# Substitutions in a minibinder against a hydrogenase maturation protease

The target is a hydrogenase maturation protease from Bryobacterales. The sequence used here may represent a single domain of the protein.

Target sequence: MKTIILAIGNSLRRDDGAAHRVLELLESQSGVFTRSLLQLAPEQSEEIAPARIVVFVDADIEPGPPRIERLPRGDPPPRSPLAHSLRPAEVVALARSLFHFTGQAYVCRVPGADFSEGEGLSGTASRNAIRAAELLRDLLYTPESR

The binding site combines helical surface, around target residues P42 to E46 and E90 to F99, with loops that include P76, R79 and A83 to L86. The binder is a helical miniprotein of 69 residues.

Starting binder: MSLKEKLLKKYDELVPEGIEEGLEKFSDNEEVKEKFRIFVRFPREQQIELGEFLEKVEGMEELFDKYLK

Backbone model:
Amino acid sequence: MKTIILAIGNSLRRDDGAAHRVLELLESQSGVFTRSLLQLAPEQSEEIAPARIVVFVDADIEPGPPRIERLPRGDPPPRSPLAHSLRPAEVVALARSLFHFTGQAYVCRVPGADFSEGEGLSGTASRNAIRAAELLRDLLYTPESR
Amino acid sequence: MSLKEKLLKKYDELVPEGIEEGLEKFSDNEEVKEKFRIFVRFPREQQIELGEFLEKVEGMEELFDKYLK
Repeated sequence: MKTIILAIGNSLRRDDGAAHRVLELLESQSGVFTRSLLQLAPEQSEEIAPARIVVFVDADIEPGPPRIERLPRGDPPPRSPLAHSLRPAEVVALARSLFHFTGQAYVCRVPGADFSEGEGLSGTASRNAIRAAELLRDLLYTPESR
Repeated sequence: MSLKEKLLKKYDELVPEGIEEGLEKFSDNEEVKEKFRIFVRFPREQQIELGEFLEKVEGMEELFDKYLK
């Protein structure tokens, strides 16, 4: 079983880097491949194609607990013409259409409190990153799904 | 003509006819039609980026060349 985890965000915008902290908290494990990115590009559609599970980890400006949500298997909603970076659902749709991806895809949202210029996570984002890492471990290590 | 240029040209030719009708003129091959169907959903700047990416994918240009009408 191959799992790919992509953390997305800008570490120069405080809590927008929270997803990268989540990856730092995960222990290295056979069959789990991680990458930190500033933003998604079409290349990720080819990169994720061999995975049975893909998880996109991203900071969230909305308050609340961290959460993992399954992306639907259908086509993503239409996007704005002004968008210059791909959304996770779009990367997955490309992977399905171009490279035969058949795995399951999830988004892990990590709420932050401070998105101003600068490095370092707020206390809120740091605690949420710890909780998000716990959620990811539970997703990946369910005894029946191994 | 590069794969990106071919795809953009076909997109421009098909928009006046409607996308579903145009897919049948694009190819008889279902795999190639599905790849084009996803391409057409993106705005132009993203279509350019995707086209440039597809030029780098081994076998992709040959696949389109073989089945493009």

All structures and binding effects described here come from computation rather than experiment. Each variant is built on the best design so far, called the template, and compared with it.

## R to N at position 41

In the binder's third helix, R41 forms a salt bridge with target D75 and a hydrogen bond to the backbone of target P76. Next to the template, the variant is predicted to bind worse.

N41 only grazes D75. Asparagine is shorter and uncharged, so losing the ion pair and the backbone bond is a plausible cost in this setting. The starting design remains the template.

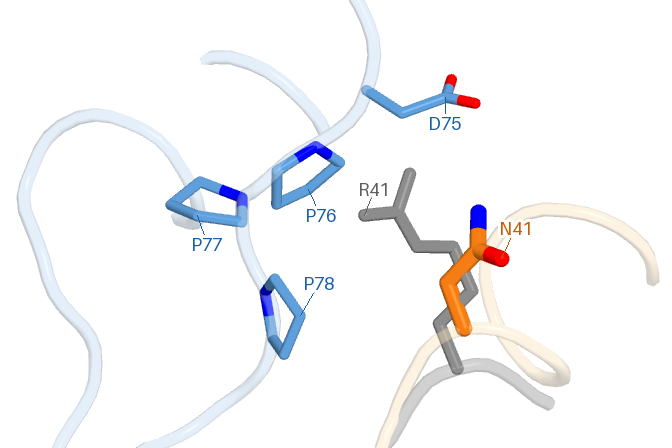
R to N at position 41, with the old side chain in gray, the new one in orange and target residues D75 to P78 in blue. In every panel, a dashed line is a polar contact in that particular model; the text goes by what most predictions agree on, which may be fewer bonds.

## Y to L at position 11 and E to A at position 49

Binder Y11, in the first helix, has no lasting target contact, while E49, in the fourth, rests against target P42. Together, these substitutions presumably make the binder superior to the template.

A49 keeps the P42 contact, and L11 stays off the target. Elsewhere, binder F39, E45 and Q46 pick up packing against target L94, H84 and S85, respectively. Binder I38 leaves L94 and S97, and R41 loses its salt bridge. A small nonpolar group may suit the proline ring better than a carboxylate does, though the two substitutions cannot be credited separately. Both enter the template.

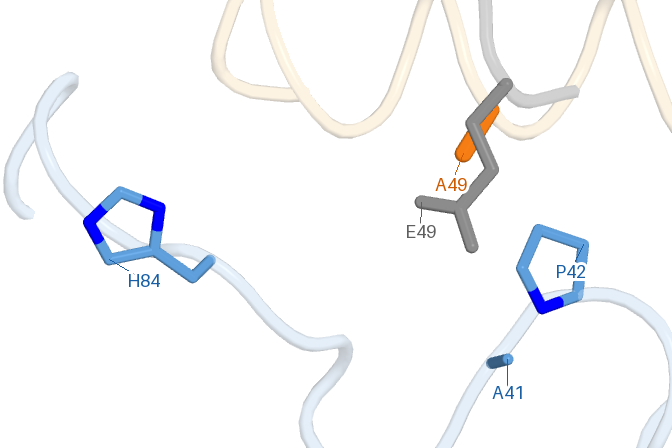
E to A at position 49, with target A41, P42 and H84.

## F to Y at position 42

Binder F42 lies in the loop between the third and fourth helices and packs against target L86, E90 and L94. The variant's predicted affinity comes out far behind the template's.

Y42 touches the same residues, so the contacts alone do not explain the drop. Its added hydroxyl may be costly to bury beside leucines without a good hydrogen-bonding partner. F42 stays.

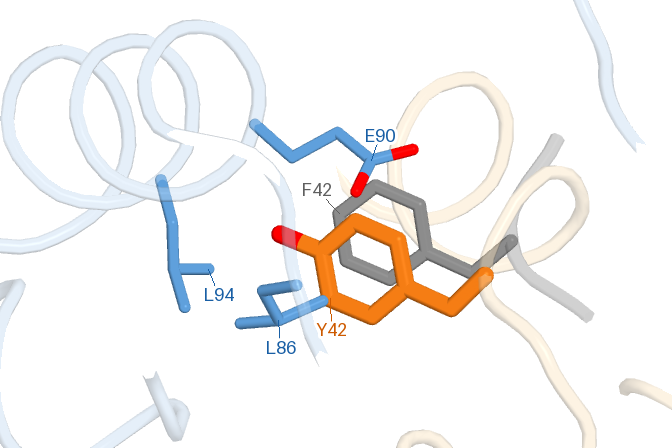
F to Y at position 42, with target L86, E90 and L94.

## P to V at position 43

The next loop residue of the binder, P43, lies against target R79 and P81. What this variant does to modelled binding is reduce it sharply.

No reliable bound arrangement emerges, so the new contacts are unknown. Proline restricts the backbone in a way valine cannot, and it may hold the loop in shape for its neighbors to reach the target. P43 is kept.

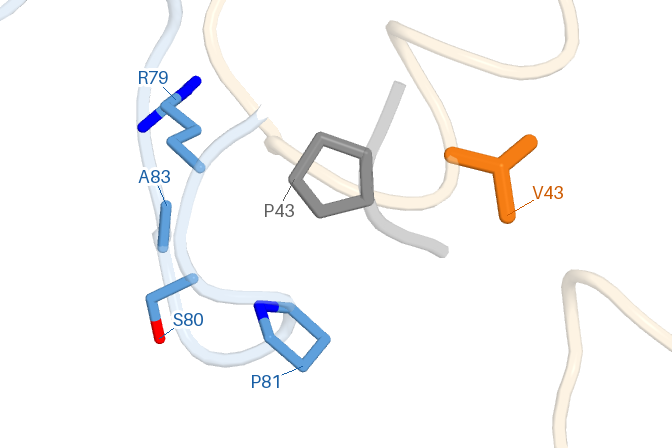
P to V at position 43, overlaid on the earlier design's pose, with target R79, S80, P81 and A83.

## K to E at position 35 and V to N at position 57

In the binder's third helix, K35 hydrogen-bonds to the backbone of target S97 and packs against L98. Binder V57, in the loop after the fourth helix, touches target F99. Predicted binding deteriorates greatly versus the template.

The variant cannot be placed on the target with confidence. Glutamate cannot donate lysine's hydrogen bond, and asparagine is a polar partner for an aromatic ring, so either could be responsible. Neither is retained.

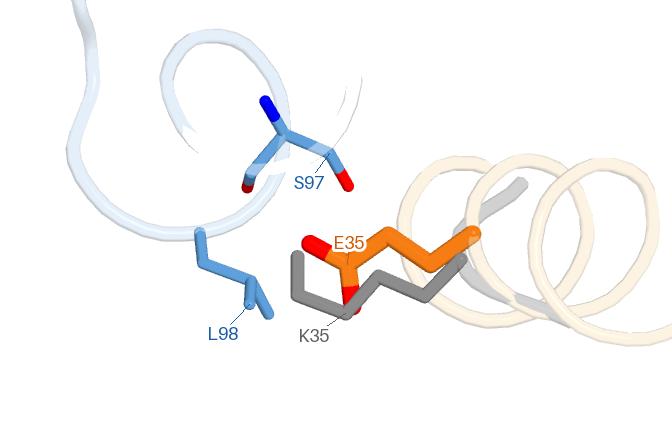
K to E at position 35, overlaid on the earlier design's pose, with target S97 and L98.

## K to Y at position 35 and F to K at position 53

Binder K35 again starts beside target S97 and L98, while F53, in the fourth helix, covers target P42, E43 and F99. In the computational screen, this pair is predicted to weaken binding severely.

The position of the binder becomes uncertain. Lysine might seem a match for target E43, but it probably cannot replace an aromatic ring against proline and phenylalanine. The loss of K35, shared with the previous variant, may also matter. The template is unchanged.

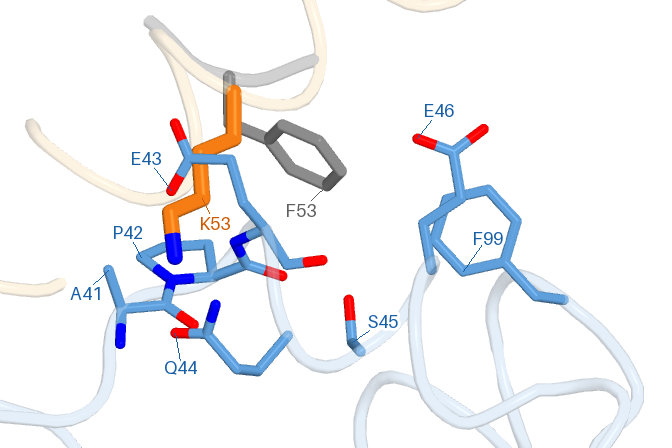
F to K at position 53, overlaid on the earlier design's pose, with target A41 to E46 and F99.

## I to L at position 38

In the current template, I38 of the binder's third helix touches target A93. Next to that template, the variant is expected to bind better.

L38 keeps A93 and also reaches target L94, although binder L54 loses its packing against L98. Leucine branches farther from the backbone than isoleucine and is more comfortable in a helix, which may let it settle against this nonpolar surface. This single substitution is carried forward.

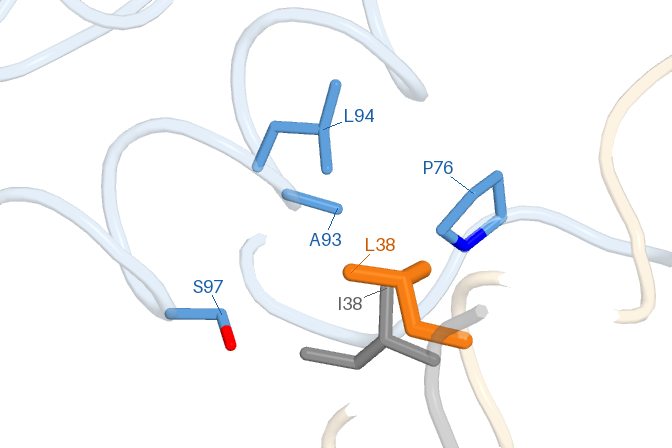
I to L at position 38, with target P76, A93, L94 and S97.

## V to Q at position 15 and M to L at position 60

Binder V15, in the first helix, makes no persistent target contact, and M60, in the fifth, packs against target L98. The pair presumably leaves the binder inferior to the template.

L60 still touches L98, and Q15 stays off the interface. Binder P43 and L54 regain target P81 and L98, respectively, while F53 loses a contact with target E46. These small rearrangements give no clear explanation, and the variant is set aside.

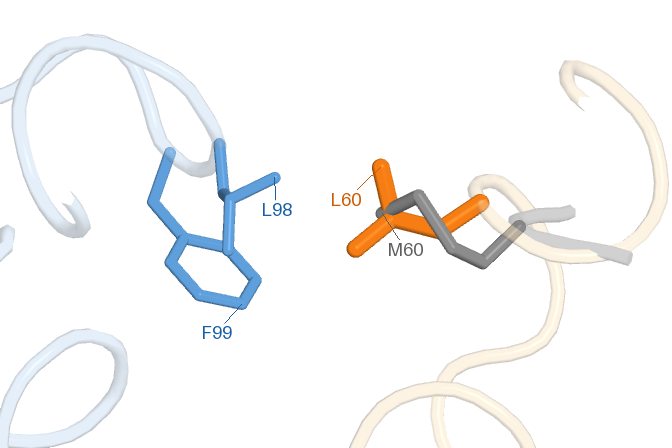
M to L at position 60, with target L98 and F99.

## P to Y at position 43, E to H at position 45 and Q to V at position 46

Binder P43 now touches target R79 and A83. At the start of the fourth helix, E45 hydrogen-bonds to target H84, while Q46 bonds to the H84 backbone and packs against S85 and L86. Set against the template, the computed affinity falls far behind.

There is no dependable model of this complex. Valine cannot make glutamine's side-chain hydrogen bond, histidine changes the pairing with H84, and the loop loses its proline. Any of these could loosen the hold on the target loop, and none is kept.

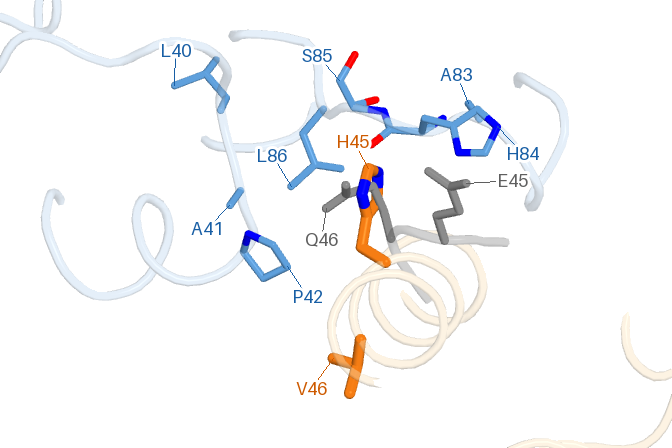
E to H at position 45 and Q to V at position 46, with target L40 to P42 and A83 to L86.

## R to F at position 41, A to V at position 49 and L to A at position 50

Binder R41 hydrogen-bonds to the backbone of target P76. In the fourth helix, A49 touches target P42, and L50 spans P42 and L94. The modelled effect is a large reduction in binding.

No convincing pose is found. Alanine at position 50 could leave a cavity, valine could crowd P42, and phenylalanine cannot make arginine's hydrogen bond. Their effects cannot be separated, and the template stands.

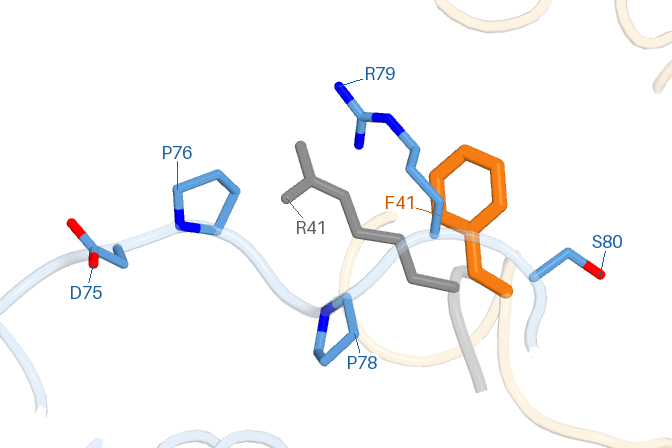
R to F at position 41, with target D75, P76, P78, R79 and S80.

## R to V at position 41 and L to Y at position 50

The starting contacts are the same: binder R41 with the target P76 backbone, and L50 with target P42 and L94. Binding is predicted to deteriorate steeply.

Again the binder has no well-defined placement. Tyrosine may be too bulky where alanine was too small, which would suggest a leucine-sized space. Both variants also put a nonpolar residue at position 41, however, so that reading is tentative. Both substitutions are dropped.

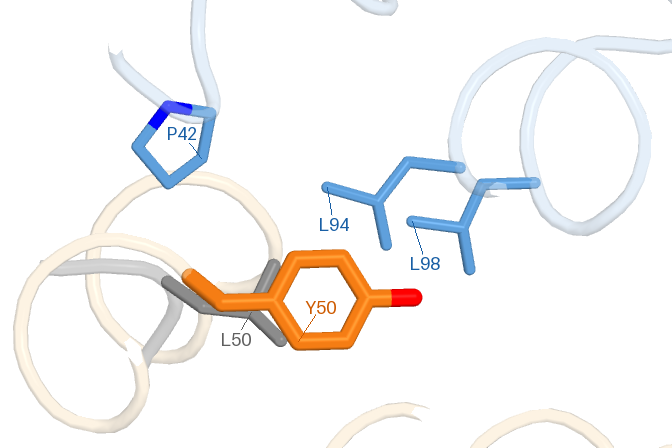
L to Y at position 50, overlaid on the earlier design's pose, with target P42, L94 and L98.

## M to L at position 60 and L to K at position 63

In the binder's fifth helix, M60 touches target L98, while L63 has no regular target contact. The screen predicts that this pair strengthens binding.

L60 now packs against target F99, as binder V57 loses that contact, and K63 stays off the target. Binder K56 gains a salt bridge with target E43, K35 packs against S97, and L38 reaches P76. Since L60 also appeared in a variant predicted to bind worse, its partner substitution seems to matter. K63 may indirectly change how the helices sit. Both join the template.

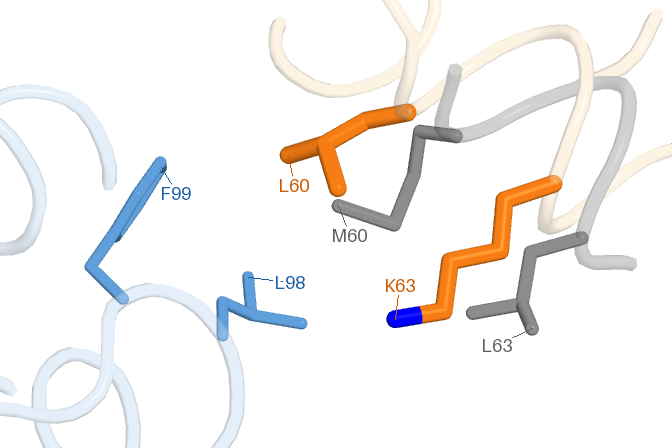
M to L at position 60 and L to K at position 63, with target L98 and F99.

## K to T at position 35, F to W at position 42 and P to D at position 43

Binder K35 engages target S97 and L98, F42 packs against L86, E90 and L94, and P43 meets R79 and A83. Next to the template, this variant is predicted to bind far worse.

T35 only brushes S97 and L98, and D43 scarcely reaches A83 and H84. W42 keeps L86 and E90 but trades L94 for R79. As with tyrosine, a larger ring may fit poorly here, although the thinner contacts at the other positions could equally explain the loss. The template stays.

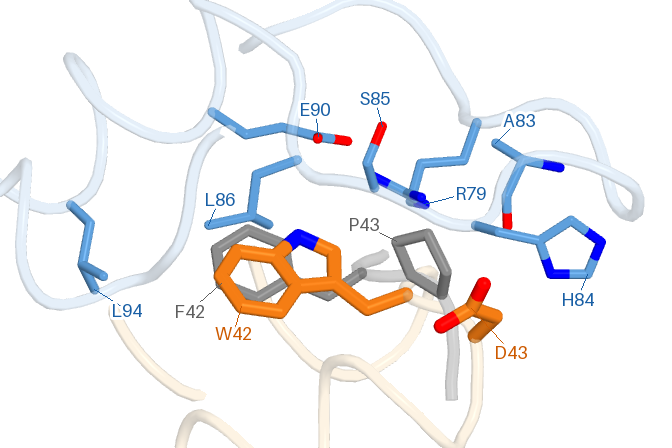
F to W at position 42 and P to D at position 43, with target R79, A83 to L86, E90 and L94.

## F to L at position 39 and A to I at position 49

F39, in the binder's third helix, packs against target L94, and A49 against target P42. These substitutions presumably make the binder much inferior to the template.

L39 hardly reaches L94, while I49 still touches P42. Binder K35 loses its packing with target S97, and the salt bridge from K56 to target E43 disappears. Less bulk at position 39 and more at position 49 may shift the binder on the site. Neither is adopted.

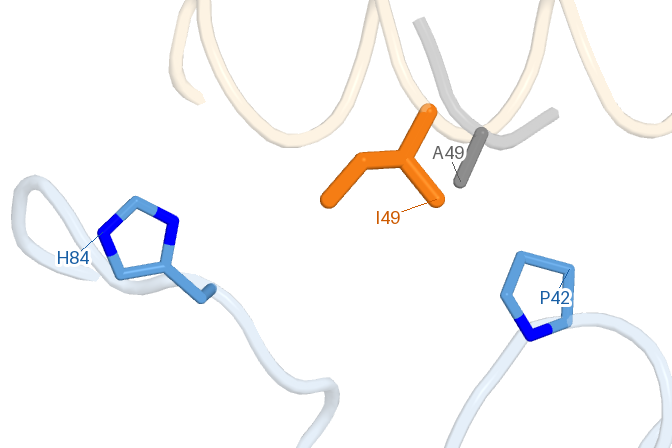
A to I at position 49, with target P42 and H84.

## V to Q at position 15, P to E at position 16 and R to N at position 41

Binder V15 and P16, in the first helix, have no stable target contacts, while R41 hydrogen-bonds to the target P76 backbone. The variant's predicted affinity comes out ahead of the template's.

Q15 and E16 remain off the target, and N41 only skims target R79 and E90, so the contacts do not account for the gain. Removing a proline may steady the first helix. Asparagine alone was unfavorable in the starting design, but this template has already lost the salt bridge to target D75, so arginine may be cheaper to give up. All three are carried forward, with no individual credit.

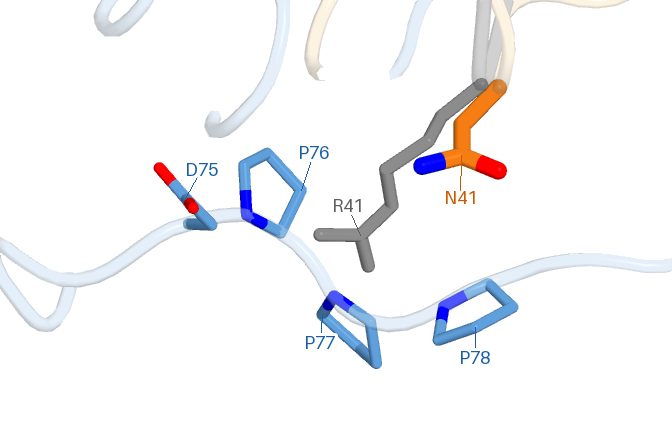
R to N at position 41, with target D75 to P78.

## F to P at position 53, L to S at position 54 and V to I at position 57

Binder F53 covers target P42, E43, E46 and F99. Its neighbor L54 lightly touches target L98, and V57 packs against F99. What the variant does to computed binding is reduce it drastically.

The bound pose is unresolved. Proline removes the aromatic surface and probably distorts the fourth helix, while serine may weaken nearby nonpolar packing. The conservative change at position 57 cannot be judged in this company. None is retained.

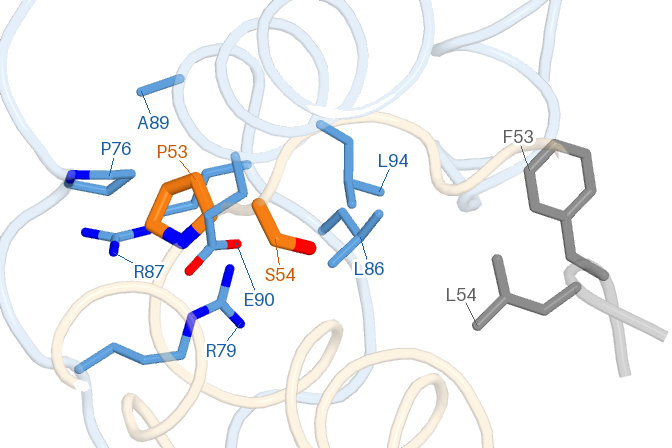
F to P at position 53 and L to S at position 54, overlaid on the earlier design's pose, with target P76, R79, L86, R87, A89, E90 and L94.

## Q to R at position 46 and A to D at position 49

Binder Q46 hydrogen-bonds to the target H84 backbone and packs against S85 and L86, while A49 touches target P42. Modelled binding deteriorates markedly versus the template.

R46 preserves these contacts and adds packing against H84, and D49 still meets P42. The contacts therefore do not explain the loss, though partly burying new charges could. Both substitutions are discarded.

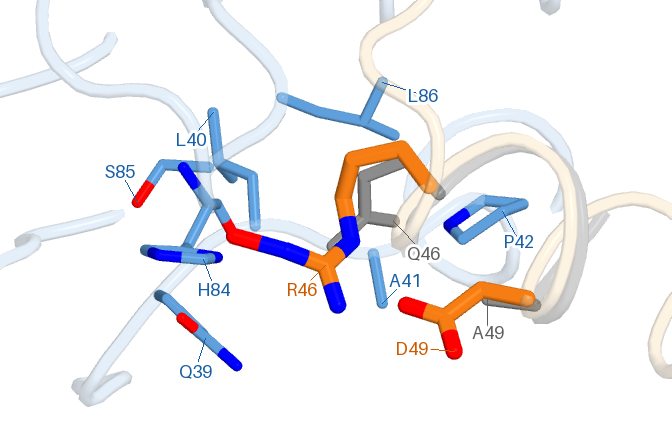
Q to R at position 46 and A to D at position 49, with target Q39 to P42 and H84 to L86.

## The resulting design

The best design is the template established by the substitutions at positions 15, 16 and 41. It differs from the start by carrying L11, Q15, E16, L38, N41, A49, L60 and K63. It is predicted to bind far better than the starting design, and its interface is modelled with confidence.

Final binder: MSLKEKLLKKLDELQEEGIEEGLEKFSDNEEVKEKFRLFVNFPREQQIALGEFLEKVEGLEEKFDKYLK

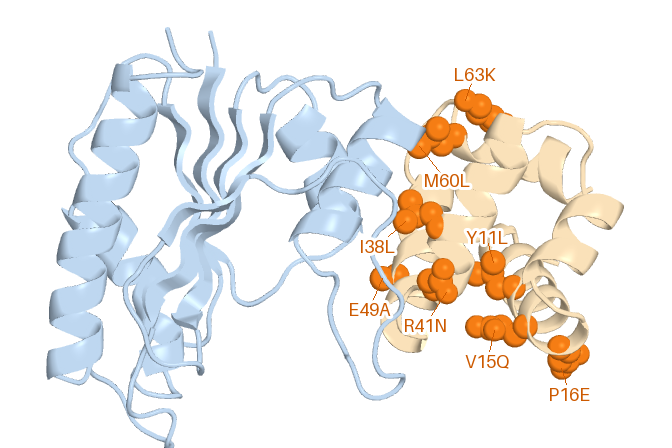
The whole final complex, with the target in pale blue, the binder in pale orange and side chains that differ from the start as orange spheres.

## What this target wants from a binder

The predictions favor a closely fitted nonpolar center. Binder L38, F39, F42 and L50 gather around target L94, with F42 also covering L86 and E90. Binder F53, V57 and L60 meet target F99, and F64 touches L98. Against target P42, the favored arrangement is a small alanine at position 49 beside L50 and F53.

Around that center, the models favor P43 in the binder's loop, E45 and Q46 as hydrogen-bonding partners for target H84, K35 beside target S97, and K56 paired with target E43. Position 41 depends on context and can be asparagine. Positions away from the interface also deserve attention, since several of the retained substitutions lie there.

The clearest single substitutions to avoid are tyrosine at position 42 and valine at position 43. With less certainty, because the changes came in groups, the predictions also disfavor replacing K35, Q46 or F53, shrinking F39, resizing L50, and putting branched or acidic side chains at position 49.